# Side-chain replacements in a minibinder against monoamine oxidase

An arginine on a loop of the target, monoamine oxidase, stood out in a site composed largely of prolines, glycines and other uncharged residues. Facing it was a 64-residue minibinder with two helices. All structures here were predicted, and the binding outcomes were computed from their interfaces rather than measured.

Target sequence: MNTTGLYYEDVVLDEDRKSATRPVTPADIRAFCELTEDFHPLHTDAAYAQSRGFPGLIAHGLYGLALMEGLKTSLKLYENTSIASLGWDQVRFILPLLAGDVVHVVFRVTGKRLSSRAGRGVLTEDVRLVNQRGEIVIQAQHAALVLTRGPAGSD

Starting binder: GVDDIPKELPTTAEGFLEYYQELLAVLSEIPADPDDPDYEEKLEELSERFRRFYDRWAEFRRAQ

Structure prediction before any mutation:
């Protein structure tokens, strides 16, 4: 039986999990510009970024948020049990995300509650993008909808 | 490669831009090849060079 994902009941609260690391490259920043049509000079022009007080090109804050989801997904904790992402809340862009940074995600489930619709529950997660210095670059909350095992002893 | 990056960190506004552009050029030369045995070592070394550059930038900005 393939059971590669955690069900609602399997989730342990307040336990940190970490993703693999990922570098932030000029190619990634440019690809996000192209994908989103956001070519603001902070993301494209190092001289401009320096004139505004940054040490060089910065990635879009939303690229960092998207990467938080992707790196978390790469752990495959809910691969066969995830129903939907219900949203991101309280997103805070704390430090600039810079070319040459090496980042990873740290997250934990801080709460869980059964949905009014049978067979599913909601996980509330604290999610942080962390750089190579151990600094929090982005902090957010995420809500995920996942399957329950059900009451009929299927386990 | 990383050896092409000057060892001395910049001290002038022009120098910071030139140094940064060299860091970017070297980062762009590292192939994203999981089979390259040196990939992680090269990336770690370059990340440390970026870190030192960013620290010097912060010092420079505080003096302005």

Each trial altered the best design so far, called the reference, and was compared with it.

## Trial 1: L17V

Binder L17, in the first helix, rested against target A46, A47 and Q50, with a backbone hydrogen bond to Q50. Valine reduced predicted binding. The variant could not be placed reliably, but a shorter, β-branched side chain may reach this patch poorly and suit the helix less well.

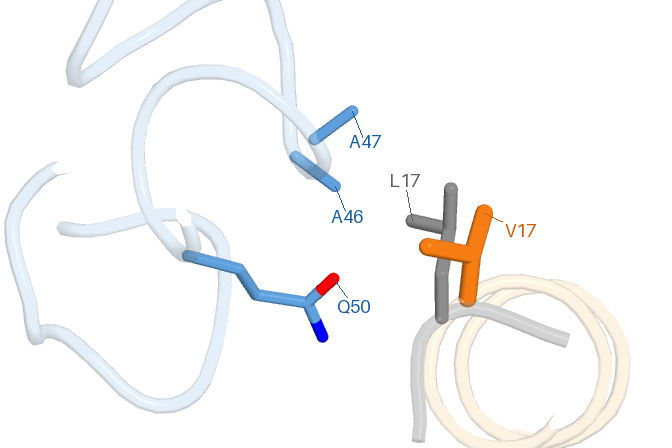
L17V beside target A46, A47 and Q50, with the old side chain gray, the new one orange and target residues blue. Only one of the repeated predictions is pictured each time, with dashes for its possible hydrogen bonds; a bond that most other predictions lack is treated as absent in the text.

## Trial 2: D55P

In the second helix, binder D55 formed a salt bridge with target R133. With proline, predicted affinity fell sharply, and no dependable pose emerged. Proline lacks both the negative charge and a backbone NH, so it probably cost the salt bridge and disturbed the helix.

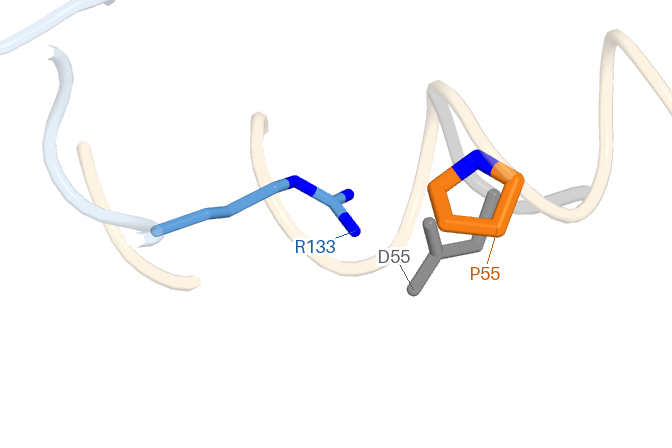
D55P laid onto the reference pose, near target R133.

## Trial 3: R61G

Binder R61, late in the second helix, only grazed target Q50 and G53. The glycine variant was predicted to bind more weakly, and its placement was uncertain. Such light contacts hardly explain the loss; flexible glycine may have loosened the helix end.

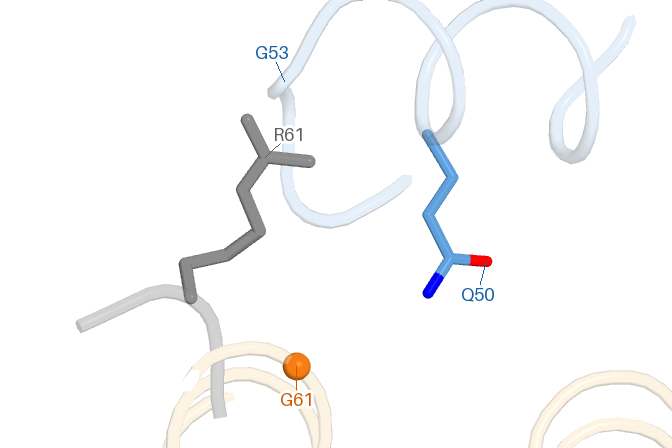
R61G with target Q50 and G53.

## Trial 4: W57Y

Binder W57, in the second helix, lay against target Q50, G53, F54 and P55 and hydrogen-bonded to the G53 backbone. Tyrosine left predicted binding essentially unchanged, and the reference kept tryptophan.

The new ring still met target Q50 and P55. Binder R61 gained a hydrogen bond to the Q50 backbone, while binder R51 lost its backbone bond to target R133. A smaller aromatic ring apparently sufficed, perhaps helped by that new bond.

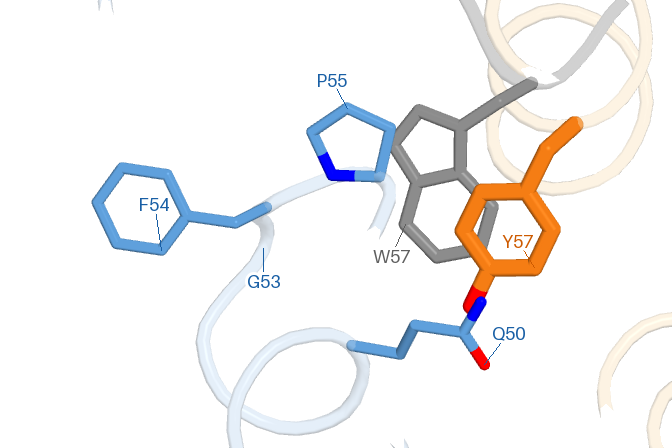
W57Y among target Q50, G53, F54 and P55.

## Trial 5: W57L

Leucine next replaced the same tryptophan, which covered target Q50 and the G53 to P55 stretch. The modelled interface deteriorated severely, leaving no trustworthy pose. Taken with the tyrosine result, this suggested that the loop needed a broad, flat ring more than hydrophobicity alone.

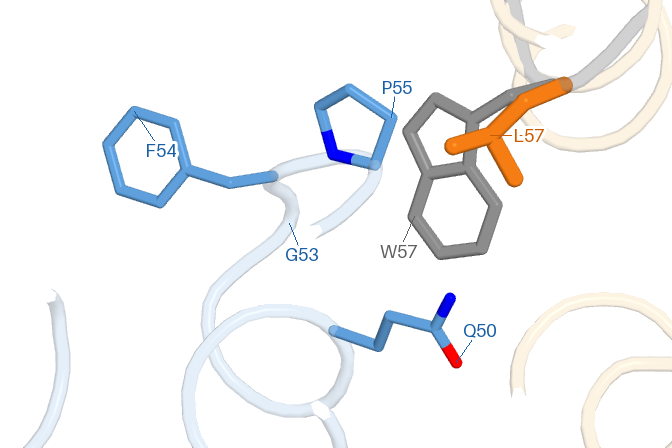
W57L superimposed on the reference pose, with target Q50, G53, F54 and P55.

## Trial 6: R51N

Binder R51, in the second helix, leaned on target R133 and made a backbone hydrogen bond with it, bringing positive charges close together. Predicted affinity rose with asparagine, and this variant became the reference.

N51 preserved those contacts and added packing and a hydrogen bond with target Q132. Relief of charge repulsion and the new polar contact probably both helped.

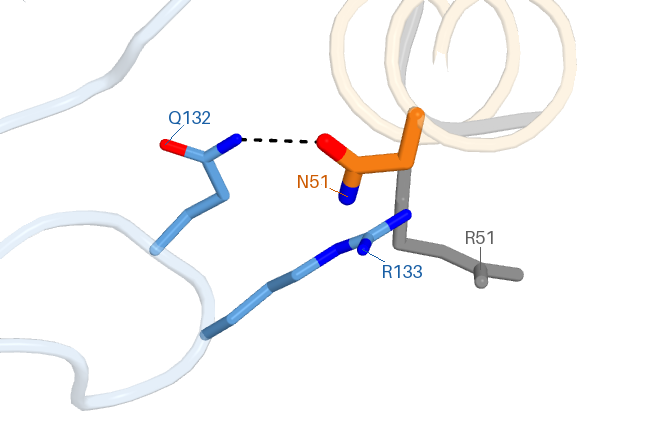
R51N beside target Q132 and R133.

## Trial 7: F16L and F50L

Binder F16, in the first helix, brushed target Q50, while binder F50, in the second, sat against target A99 and G100. With leucine at both positions, predicted binding was about the same, and neither replacement was kept.

L16 had no steady target contact, and L50 retained G100. Binder L17 and Y20 both gained target P55 and lost A46; L17 also left A47, and Y20 gained a hydrogen bond to the A99 backbone. These shifts may have cancelled out.

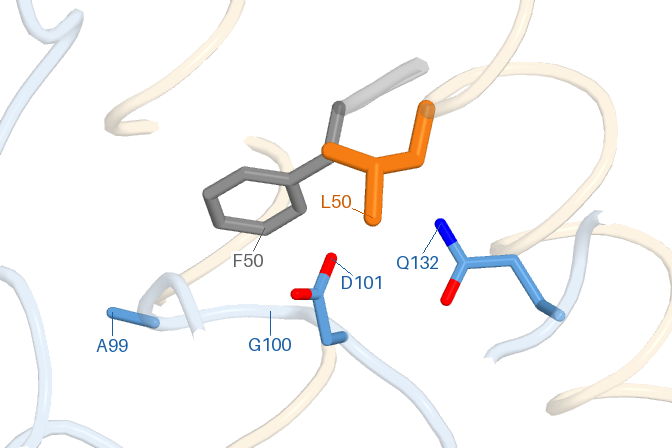
F50L with target A99, G100, D101 and Q132.

## Trial 8: S28E and N51T

Binder S28, in the first helix, scarcely reached target P26, whereas binder N51 engaged target Q132 and R133. Glutamate and threonine together made no appreciable difference to predicted affinity, so the reference stood.

E28 met P26 and formed a salt bridge with target R30. T51 kept the Q132 hydrogen bond and R133 packing, but lost the Q132 packing and the backbone bond to R133. A gain at one position may have offset a loss at the other.

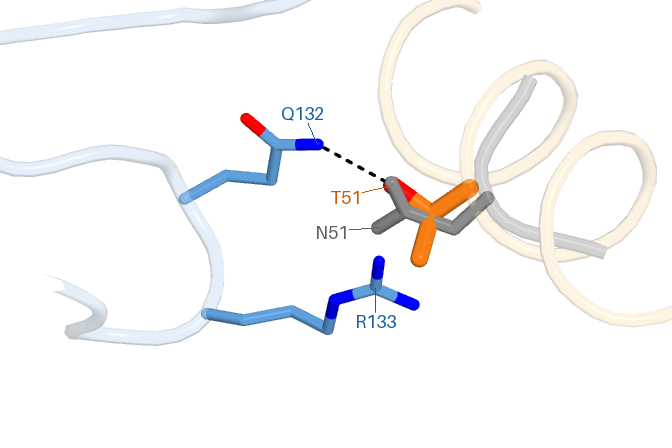
N51T near target Q132 and R133.

## Trial 9: E8F and N51Q

Phenylalanine replaced binder E8, a loop residue without lasting target contact, and glutamine replaced N51 beside target Q132 and R133. Predicted binding was reduced.

F8 also lacked steady contact, and Q51 kept the same interactions as threonine had, so contacts alone did not explain the decline. Glutamine's extra flexibility or a hydrophobic ring in the loop could have been responsible.

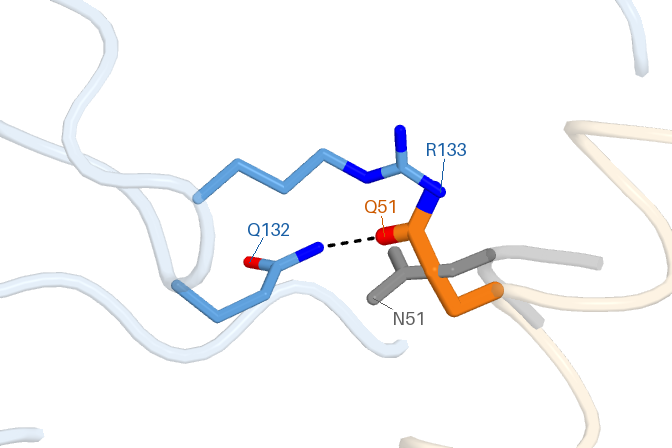
N51Q alongside target Q132 and R133.

## Trial 10: Y20L and S28L

In the first helix, binder Y20 nestled against target A46 and G56 and hydrogen-bonded to the target L57 backbone, while S28 skimmed target P26. When both became leucine, predicted affinity fell steeply.

No reliable pose was obtained. Losing the well-connected tyrosine seemed the likelier cause, although neither replacement was tested alone.

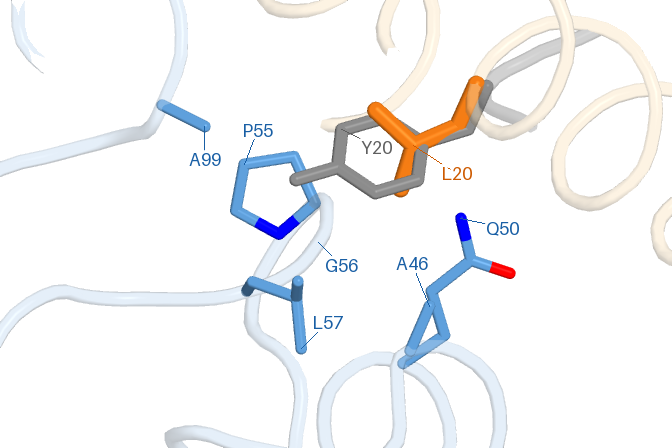
Y20L laid onto the reference pose, with target A46, Q50, P55, G56, L57 and A99.

## Trial 11: S47A

Binder S47, in the second helix, made glancing contact with target G100, V102 and Q132. Predicted binding held roughly level with alanine, which was not carried forward. A47 rested on Q132, and the serine hydroxyl appeared to have contributed little.

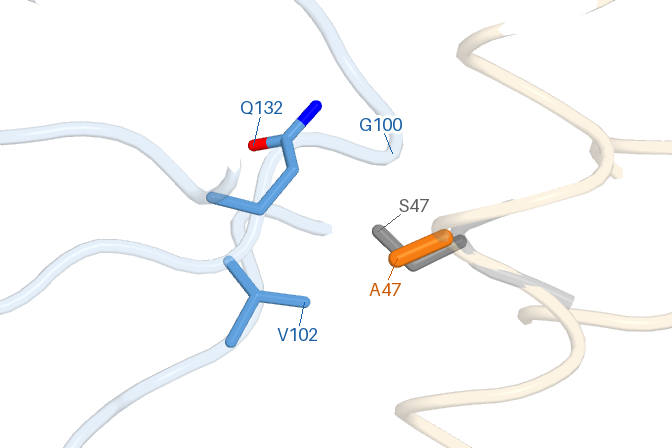
S47A with target G100, V102 and Q132.

## Trial 12: Y54F

Binder Y54, in the second helix, pressed against target P55 and L98 and hydrogen-bonded to the A99 backbone. The phenylalanine variant was predicted to bind much more tightly and became the reference.

The ring kept its packing without the hydroxyl. Binder Y20 now bonded to the A99 backbone, and binder L24 also reached A99. Removing the hydroxyl may have spared the cost of burying it while letting neighbours settle closer. The Y20 bond was unlikely to be the whole explanation, since it had appeared in trial 7 without a net gain.

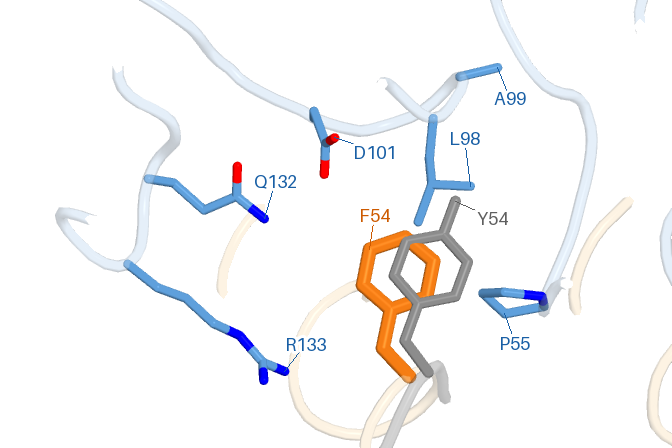
Y54F among target P55, L98, A99, D101, Q132 and R133.

## Trial 13: L27Q and P31V

Toward the end of the first helix, binder L27 touched target T25, and binder P31 had no consistent partner. Glutamine and valine together improved the modelled interface, and both entered the reference.

Q27 stayed against T25 and added a hydrogen bond to the target V24 backbone, while V31 covered target P23 and T25. Either contact, or the removal of proline from the helix, could have supplied the benefit.

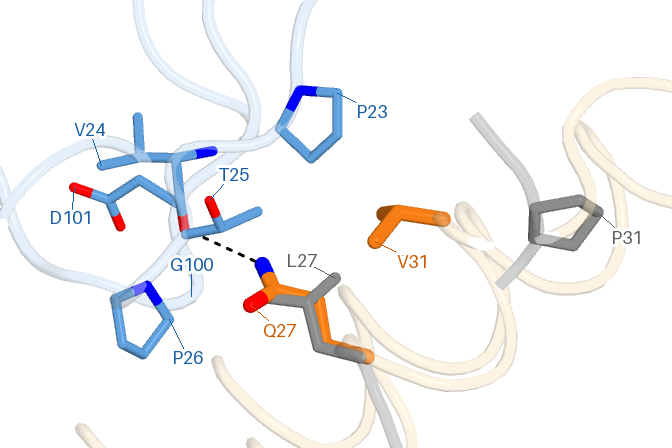
L27Q and P31V with target P23, V24, T25, P26, G100 and D101.

## Trial 14: S47R

Binder S47 now lay just within reach of target V102 and Q132. Arginine lowered predicted affinity, despite packing against both. Its bulk, or a positive charge near the loop bearing target R133, may have outweighed the added contact.

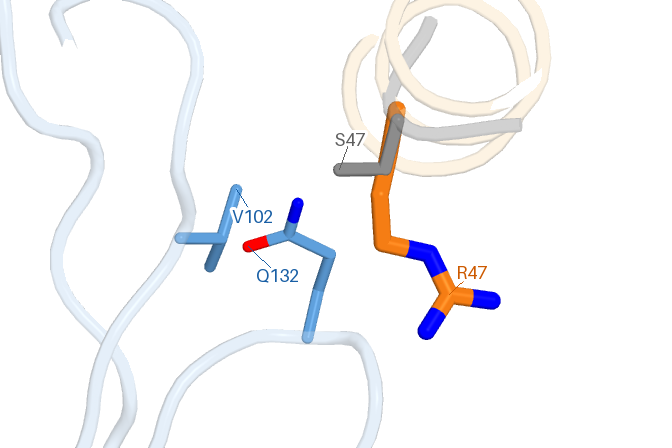
S47R beside target V102 and Q132.

## Trial 15: Y20F and L24T

Binder Y20 contacted target A46, G56 and L57 and hydrogen-bonded to the L57 and A99 backbones. One turn along, binder L24 met target P26 and A99. With phenylalanine and threonine in their places, the design was predicted to bind more weakly.

F20 kept the packing and touched A99 but lost the hydrogen bonds, and T24 retained only P26. The missing hydroxyl, the smaller hydrophobic surface or both might account for the loss.

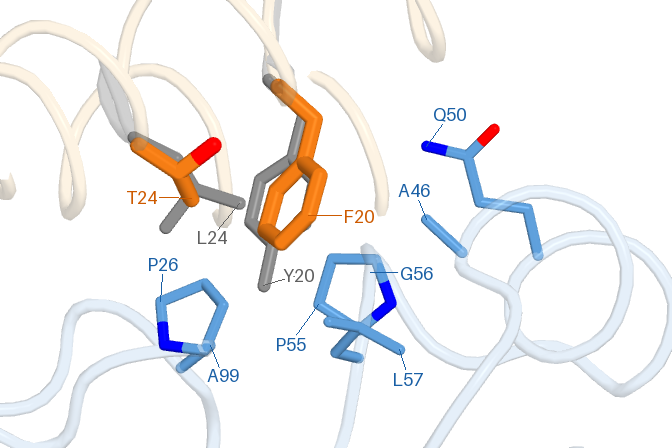
Y20F and L24T with target P26, A46, Q50, P55, G56, L57 and A99.

## Trial 16: A13P

Binder A13 made only marginal contact with target Q50. Predicted binding was effectively unchanged by proline, which was not retained. The contact remained marginal. Unlike position 55, this one lay near the start of a helix, where proline is often tolerated.

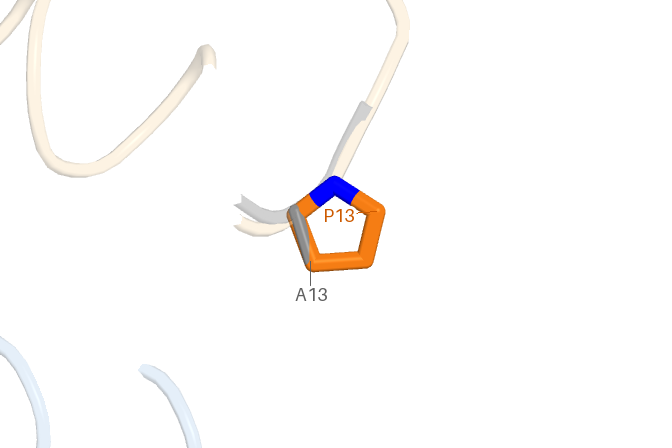
A13P, with no target residue close enough to be drawn.

## The design with L27Q, P31V, R51N and Y54F

The best design overall came from trial 13. It had a confidently modelled interface and greatly improved predicted binding relative to the start.

Final binder: GVDDIPKELPTTAEGFLEYYQELLAVQSEIVADPDDPDYEEKLEELSERFNRFFDRWAEFRRAQ

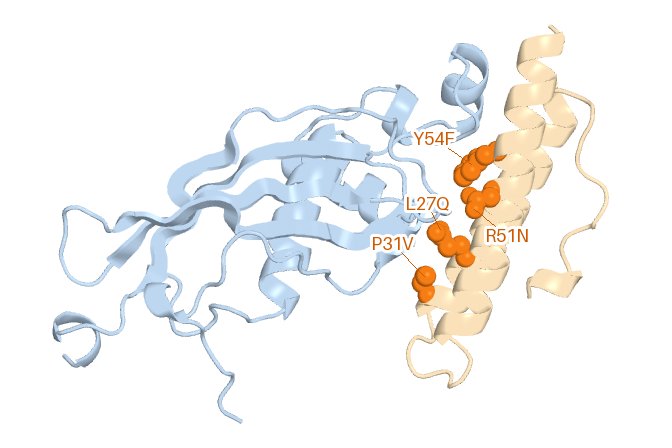
The final complex, with the target pale blue, the binder pale orange and side chains that differ from the start as orange spheres.

## What the predictions favored

On the binder's first helix, the predictions favored leucine at 17 against target A46, A47 and Q50. They also favored tyrosine at 20, bonding to the target backbone, with leucine at 24, and glutamine at 27 with valine at 31 along target P23 to T25. The evidence for those four positions came only from paired replacements.

On the second helix, they favored a short, neutral polar residue at 51 and aspartate at 55, both facing target R133. Aromatic rings suited the surface around target P55: phenylalanine at binder position 54, and tryptophan or tyrosine at 57. Position 47 did best when small.

The binder choices to avoid were arginine at 47 or 51, valine at 17, leucine at 57 and probably at 20, proline at 55 and glycine at 61.